A nanobody against bacterial dihydropteroate synthase

Dihydropteroate synthase target: MFVIGERINGMFRSVARAIRERDAAAIADLARRQVAAGAQALDLNTGPTGDDPAEVMTWLVQTVQEAVDVPLSMDSPKPAVVAAGLRACRGRAIINSTTGARERLDALLPLAQEFGASLIALTIDERGIPRNAAARAEIALGIVAAAVEAGLPTDRLYLDPIVLPVSAAQDQCREALEAIGAFRSLCQPPPHILIGLSNVSQGAPNRPLINRTYLVMAMALGVDAAIADPLDRDLMDALRTASILLNQEIYAEGYLQPQPAA

Starting nanobody, numbered sequentially: QVQLVESGGGLVQPGGSLRLSCVDSRSFLSDYNTNWYRQAPGKERELVAALFIEGGPDYADSVKGRFTISRDNAKNTVYLQMRDLKPEDTAVYYCNLSGYSGSPDGPWGQGTQVTVSS

Predicted complex (target, then binder):
Amino acid sequence: MFVIGERINGMFRSVARAIRERDAAAIADLARRQVAAGAQALDLNTGPTGDDPAEVMTWLVQTVQEAVDVPLSMDSPKPAVVAAGLRACRGRAIINSTTGARERLDALLPLAQEFGASLIALTIDERGIPRNAAARAEIALGIVAAAVEAGLPTDRLYLDPIVLPVSAAQDQCREALEAIGAFRSLCQPPPHILIGLSNVSQGAPNRPLINRTYLVMAMALGVDAAIADPLDRDLMDALRTASILLNQEIYAEGYLQPQPAA
Amino acid sequence: QVQLVESGGGLVQPGGSLRLSCVDSRSFLSDYNTNWYRQAPGKERELVAALFIEGGPDYADSVKGRFTISRDNAKNTVYLQMRDLKPEDTAVYYCNLSGYSGSPDGPWGQGTQVTVSS
């Protein structure tokens, strides 16, 4: 299970303040804490900012890559902001994200090839959020076809079924899970499958319980990557337990031993 | 400074209409999903409507057919048009922004009060 840490996001009040003040120490500390807690990559999202978001993304990449040595995910709907992050990044990068829309694919597939980056693709296009697993798979097929045409290796493509909040779109929680199975059938070898986990619980009470329950369900269906909160210890314990139960990690009696740096 | 401000609330009789506005003078609402939430006294906050970066809007079942969310990109404003208002629609209404990668609950402003009373 590939975990991308979600916490360097300007939607969090403390991160918005650190960005506004250019508090590199606070960002670096948060990057180190996420990696120490089990994140294998870090997502970088400027949030809404009064500054130029391309300049903020550049600063985030520069700050984080001095503190940790993990792949960085450039999280923006704007190709120019993604490109700024890619240019600043010295290590492996992830584009977060394209969609099935032709204009976005045409902008982002060349960037993925130029920088050797992995690409997250949301299974949505100009027609809006798909309302069932089959509709998600149709869009996913178009994305795969475009990636193959552009020469993007399958192991650099992450399909996202688009997790929606249970509080607003309860029926879609199951449809996103069913789409995982459909995505695995699209091509051989199949691309990676990624979810933005925290979306499932947006606006609901008991978010940690909802998040870890949904993660375990998605893992059982074959999701292999998540953008998630590695600082949620119960979530990470559930992830490690599910990995053992799915025969993806060797059982050892001490597998839940406390993480260092706590 | 990025400022996300709700307005347009007020007192209205059952069956009436209001239009709420979510305005950001210094960032691009078209770059984000825009969500409307509401919270009645003593109740949990609930998502009412969402307008996605790509695609059409989505609504809670309790407001489908009565509420319409829309965006005016020239004014950088998202609207919630509320029709056929009922006493159970009485709440403070908030807007916030989200992306697709997972979202924290964002900071909540003051919101705008909607009161439906005869």

Binding was never measured, and every structure and outcome here is a computed prediction.

1. D58H/P104V was predicted to bind about as tightly as the start, which remained the running best. In the binder's CDR2, H58 traded a salt bridge with target R131 for contact with I129 and A169. In CDR3, V104 lay against target M11 and F12, as the proline had. Losses and gains may have cancelled.

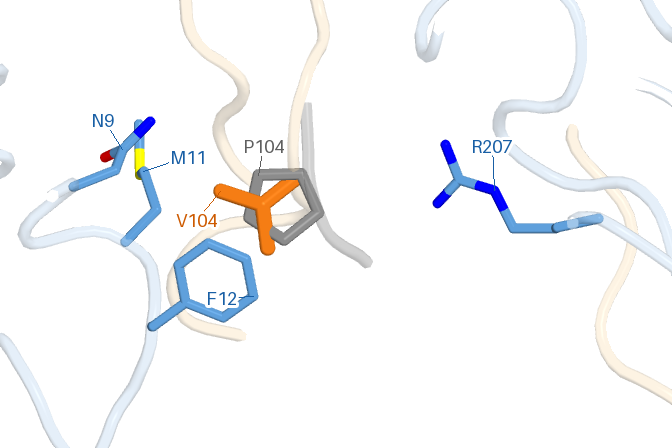
P104V near target M11 and F12, with the old side chain gray, the new one orange and target residues blue. Only one of the repeated predictions is pictured each time, with dashes for its possible hydrogen bonds; the text goes by what most predictions agree on, which may be fewer bonds.

2. S27I, in CDR1, was computed to be unfavorable and was dropped. The serine had made no consistent contact with the target, and the variant could not be reliably placed, so the contacts offer no explanation.

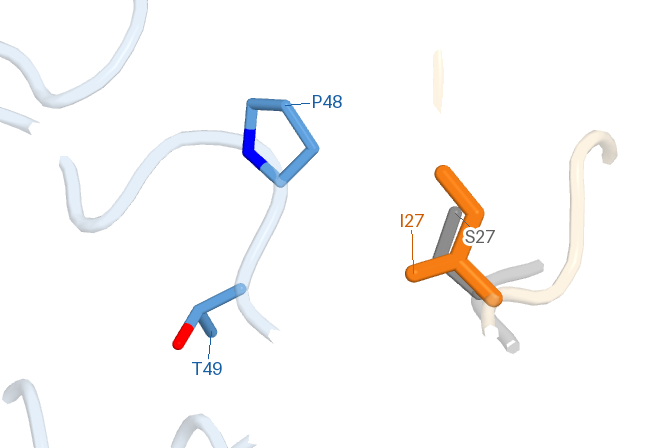
S27I with target P48 and T49.

3. With S103P, the nanobody was predicted to bind far more weakly, and the swap was discarded. The backbone of S103 had hydrogen-bonded to target R207, whereas the variant's binding position was uncertain. Proline restricts the backbone and may have ruled out the shape CDR3 needed.

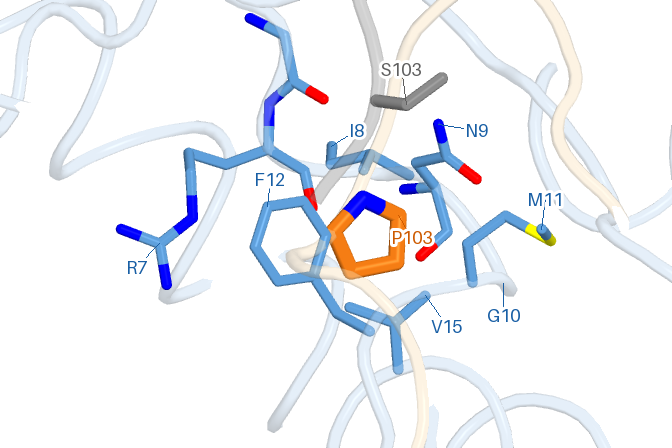
S103P laid onto the earlier design's pose, near target E6, N9, M11 and F12.

4. E54F/P104S was computed to be strongly favorable and became the running best. In CDR2, E54 had touched and hydrogen-bonded to target T99, while F54 spread across P77, T99, R104, L122 and I124. That largely nonpolar patch plausibly suited a ring better than a carboxylate. S104 only grazed target M11 and F12 but may have relaxed CDR3, so neither swap can be credited alone.

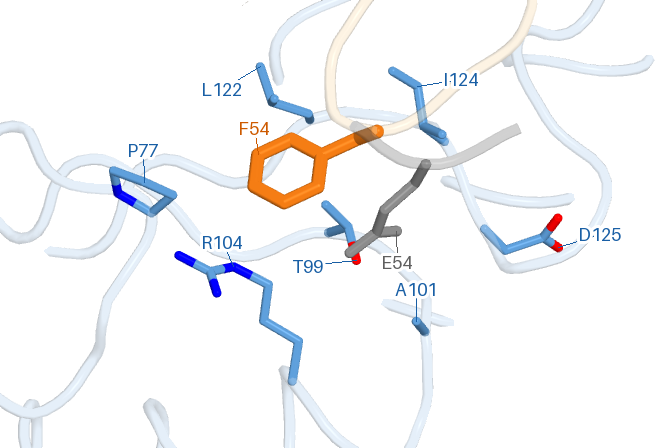
E54F among target P77, T99, R104, L122 and I124.

5. Adding F52Y gave a design predicted to bind more tightly, and it was carried forward. In CDR2, F52 had met target L122, I124 and I129, whereas Y52 lay against I129 and L164. The added hydroxyl had no evident partner, but binder Y100 gained a hydrogen bond to the backbone of target G196. The benefit may therefore have come from a resettling of the interface.

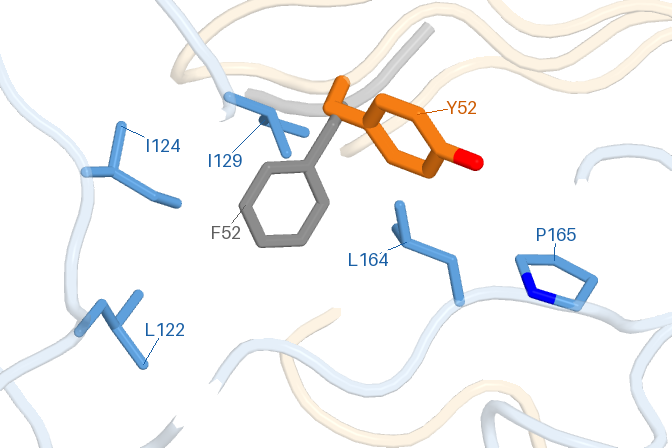
F52Y with target L122, I124, I129 and L164.

6. Y100K/S103G, both in CDR3, was computed to be neutral and was not kept. Y100 had nestled among target N96, L122, G196 and I227, hydrogen-bonding to D160, G196 and N199. K100 retained the L122 contact and formed a salt bridge with target D75, which perhaps compensated in this partly acidic pocket. G103 gave up the serine's hydrogen bonds to target E6 and S198.

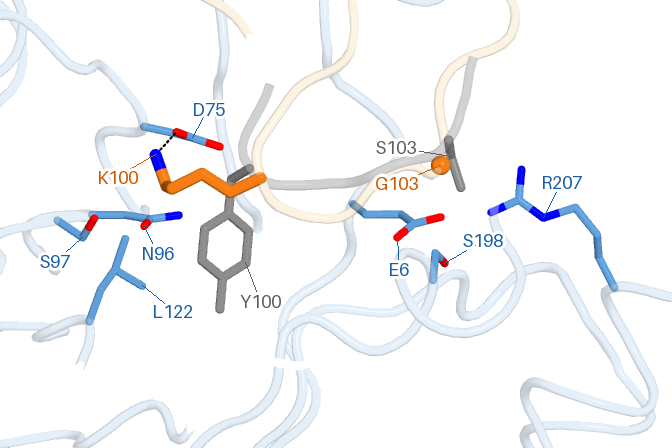
Y100K/S103G with target E6, D75, N96, L122 and S198.

7. G56S/G99Q left predicted binding about the same, so the running best stood. Both glycines had only brushed the target. S56, in CDR2, now rested against target I129 and hydrogen-bonded to its backbone, while Q99, in CDR3, hydrogen-bonded to N45. These gains may have been offset as binder Y32 lost contact with target G47, and binder F54 with R104 and L122.

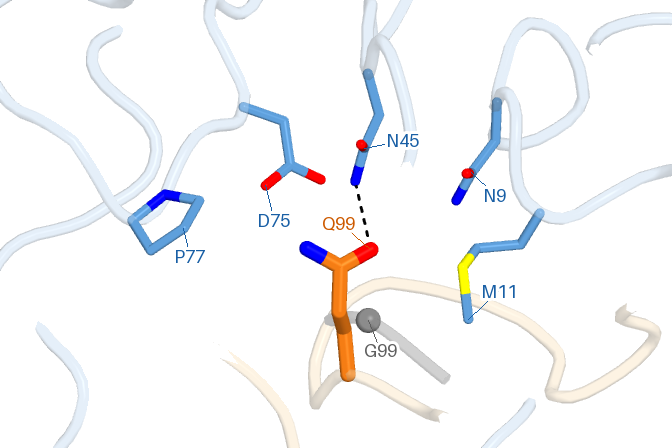
G99Q near target M11 and N45.

8. The CDR2 swap P57T was computed to make no real difference and was left behind. The proline had no lasting target contact, and the threonine only skimmed target R131, as might be expected at the edge of an interface.

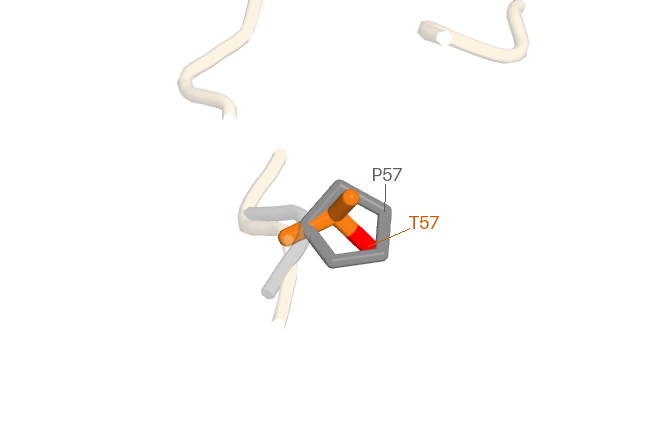
P57T, with no target residue close enough to draw.

9. Y32T/P107T was predicted to bind more weakly than the running best and was set aside. In CDR1, Y32 had covered target M11, G47 and P48 and hydrogen-bonded to the G47 backbone. In CDR3, P107 had leaned on target R13. Each threonine made only glancing contact with M11, and binder N35 and Y37 lost their hydrogen bonds to target Q202. Removing the large ring is a plausible cause, but the swaps were not tested separately.

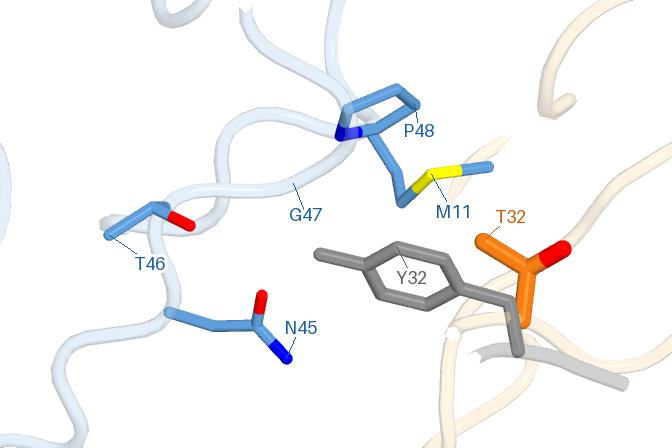
Y32T beside target M11, G47 and P48.

10. For Y59L/G102D, the computed effect was negligible, and neither swap was retained. Position 59 in CDR2 hardly reached target A168 with either side chain. In CDR3, the G102 backbone had hydrogen-bonded to target N199 and R207, while D102 sat loosely near them and formed no salt bridge with the arginine. The contacts do not show why losing those bonds cost so little.

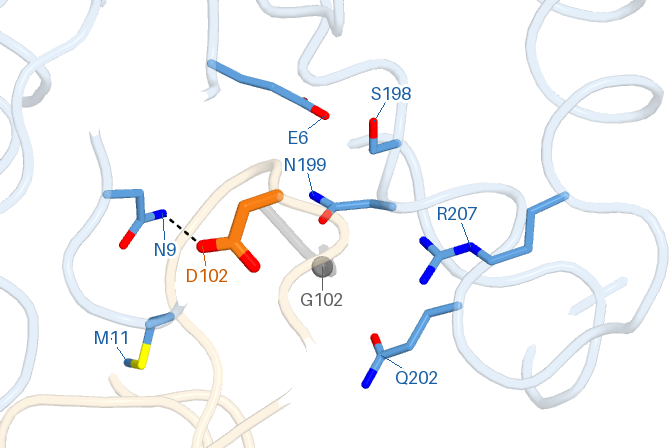
G102D with target E6, S198, N199 and R207.

11. S103A was predicted to bind about as well as the running best, which stayed in place. Alanine still touched target E6 and F12 but could not make the serine's hydrogen bonds to E6 and S198. Together with the glycine in design 6, this suggested that the hydroxyl was dispensable and that the earlier trouble with proline lay in the backbone.

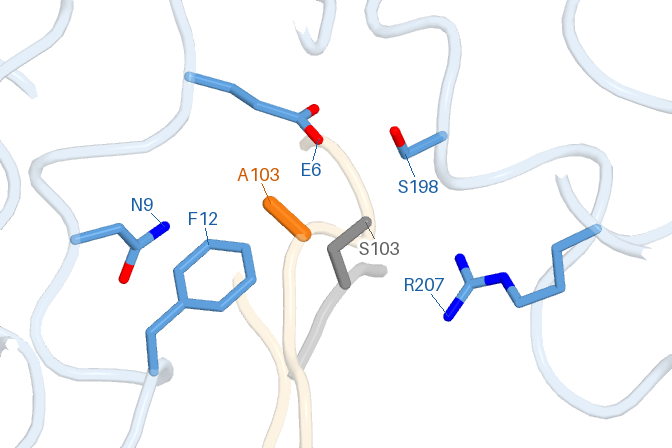
S103A next to target E6, F12 and S198.

12. D58L was computed to be favorable and took over as the running best. The aspartate had formed a salt bridge with target R131 and touched A168 and A169. Leucine instead settled against I129, P165 and A168, and binder I53 and F54 gained contact with target P77. Covering this hydrophobic patch was probably worth more than the salt bridge. Histidine had brought no net gain here in design 1, though it is more polar and came with another swap.

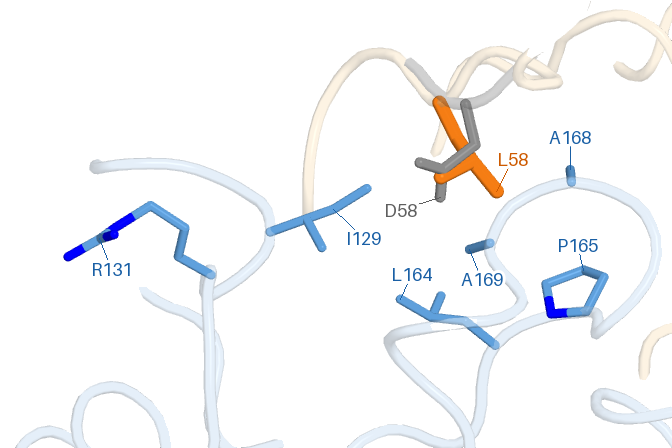
D58L with target I129, R131, P165 and A168.

13. Y52I produced no clear change in predicted binding, and the tyrosine was kept. I52 held on to target I129 but no longer reached L164, which binder L58 now contacted instead. With that leucine nearby, an aliphatic side chain apparently served as well as a ring.

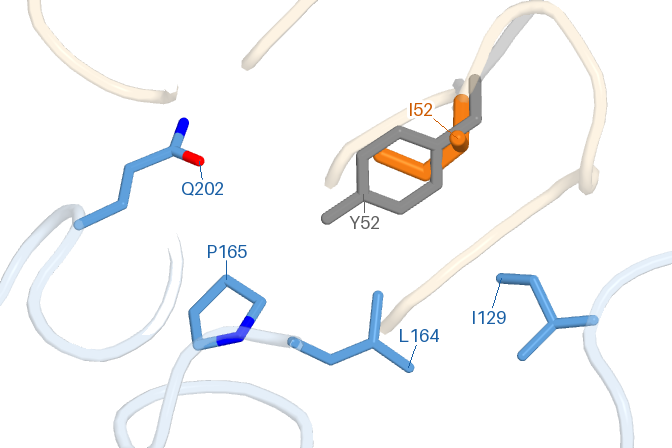
Y52I beside target I129 and L164.

14. F54Y was computed to be roughly neutral and was not adopted. Tyrosine preserved the contacts with target P77, T99 and R104, reached L122 and added a hydrogen bond to R104. That bond may only have repaid the cost of stripping water from the hydroxyl, leaving the ring as the useful part.

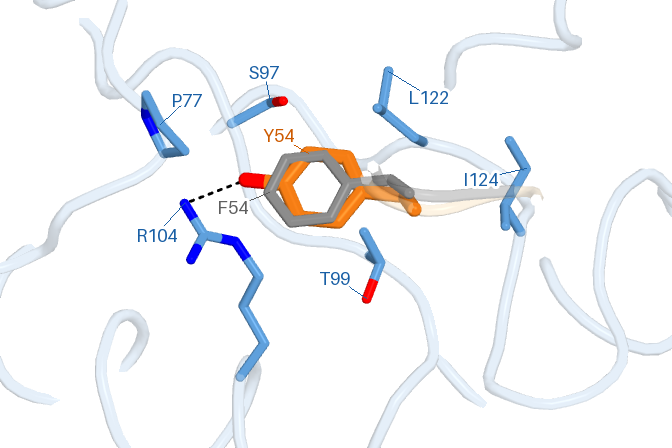
F54Y among target P77, T99, R104 and L122.

The best overall was design 12, carrying F52Y/E54F/D58L/P104S. It had a confidently modelled interface and was predicted to bind far more tightly than the start.

Final nanobody: QVQLVESGGGLVQPGGSLRLSCVDSRSFLSDYNTNWYRQAPGKERELVAALYIFGGPLYADSVKGRFTISRDNAKNTVYLQMRDLKPEDTAVYYCNLSGYSGSSDGPWGQGTQVTVSS

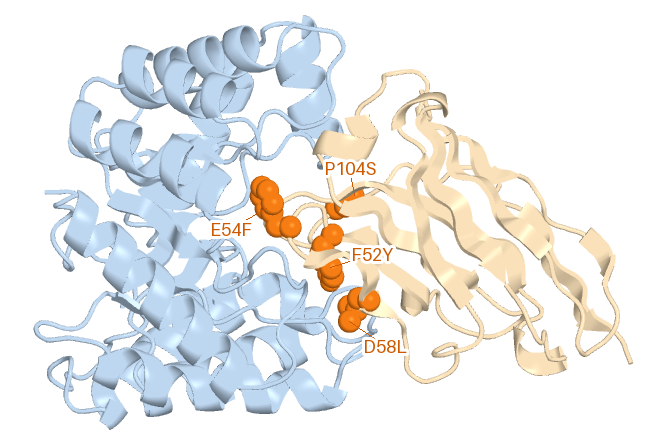
The final complex, with the target pale blue, the binder pale orange and side chains that differ from the start as orange spheres.

Against this target, the predictions favor hydrophobic coverage by CDR2: an aromatic ring at binder position 54 over target P77, T99 and R104, tyrosine or isoleucine at 52 against I129, and leucine at 58 against I129, P165 and A168. Binder Y32 is best left on the target's G47–P48 loop, with N35 and Y37 hydrogen-bonding to Q202. In CDR3, they support tyrosine at 100 in the pocket by target L122 and D160, though lysine was tolerated in a paired swap, and a small residue at 103 near E6 and F12. Serine at 104 accompanied the large gain, but its own share is unknown.

The predictions argue against proline at 103, isoleucine at 27, and threonines at 32 and 107 together. Extra hydrogen bonds from positions 54, 56 and 99 brought no computed advantage.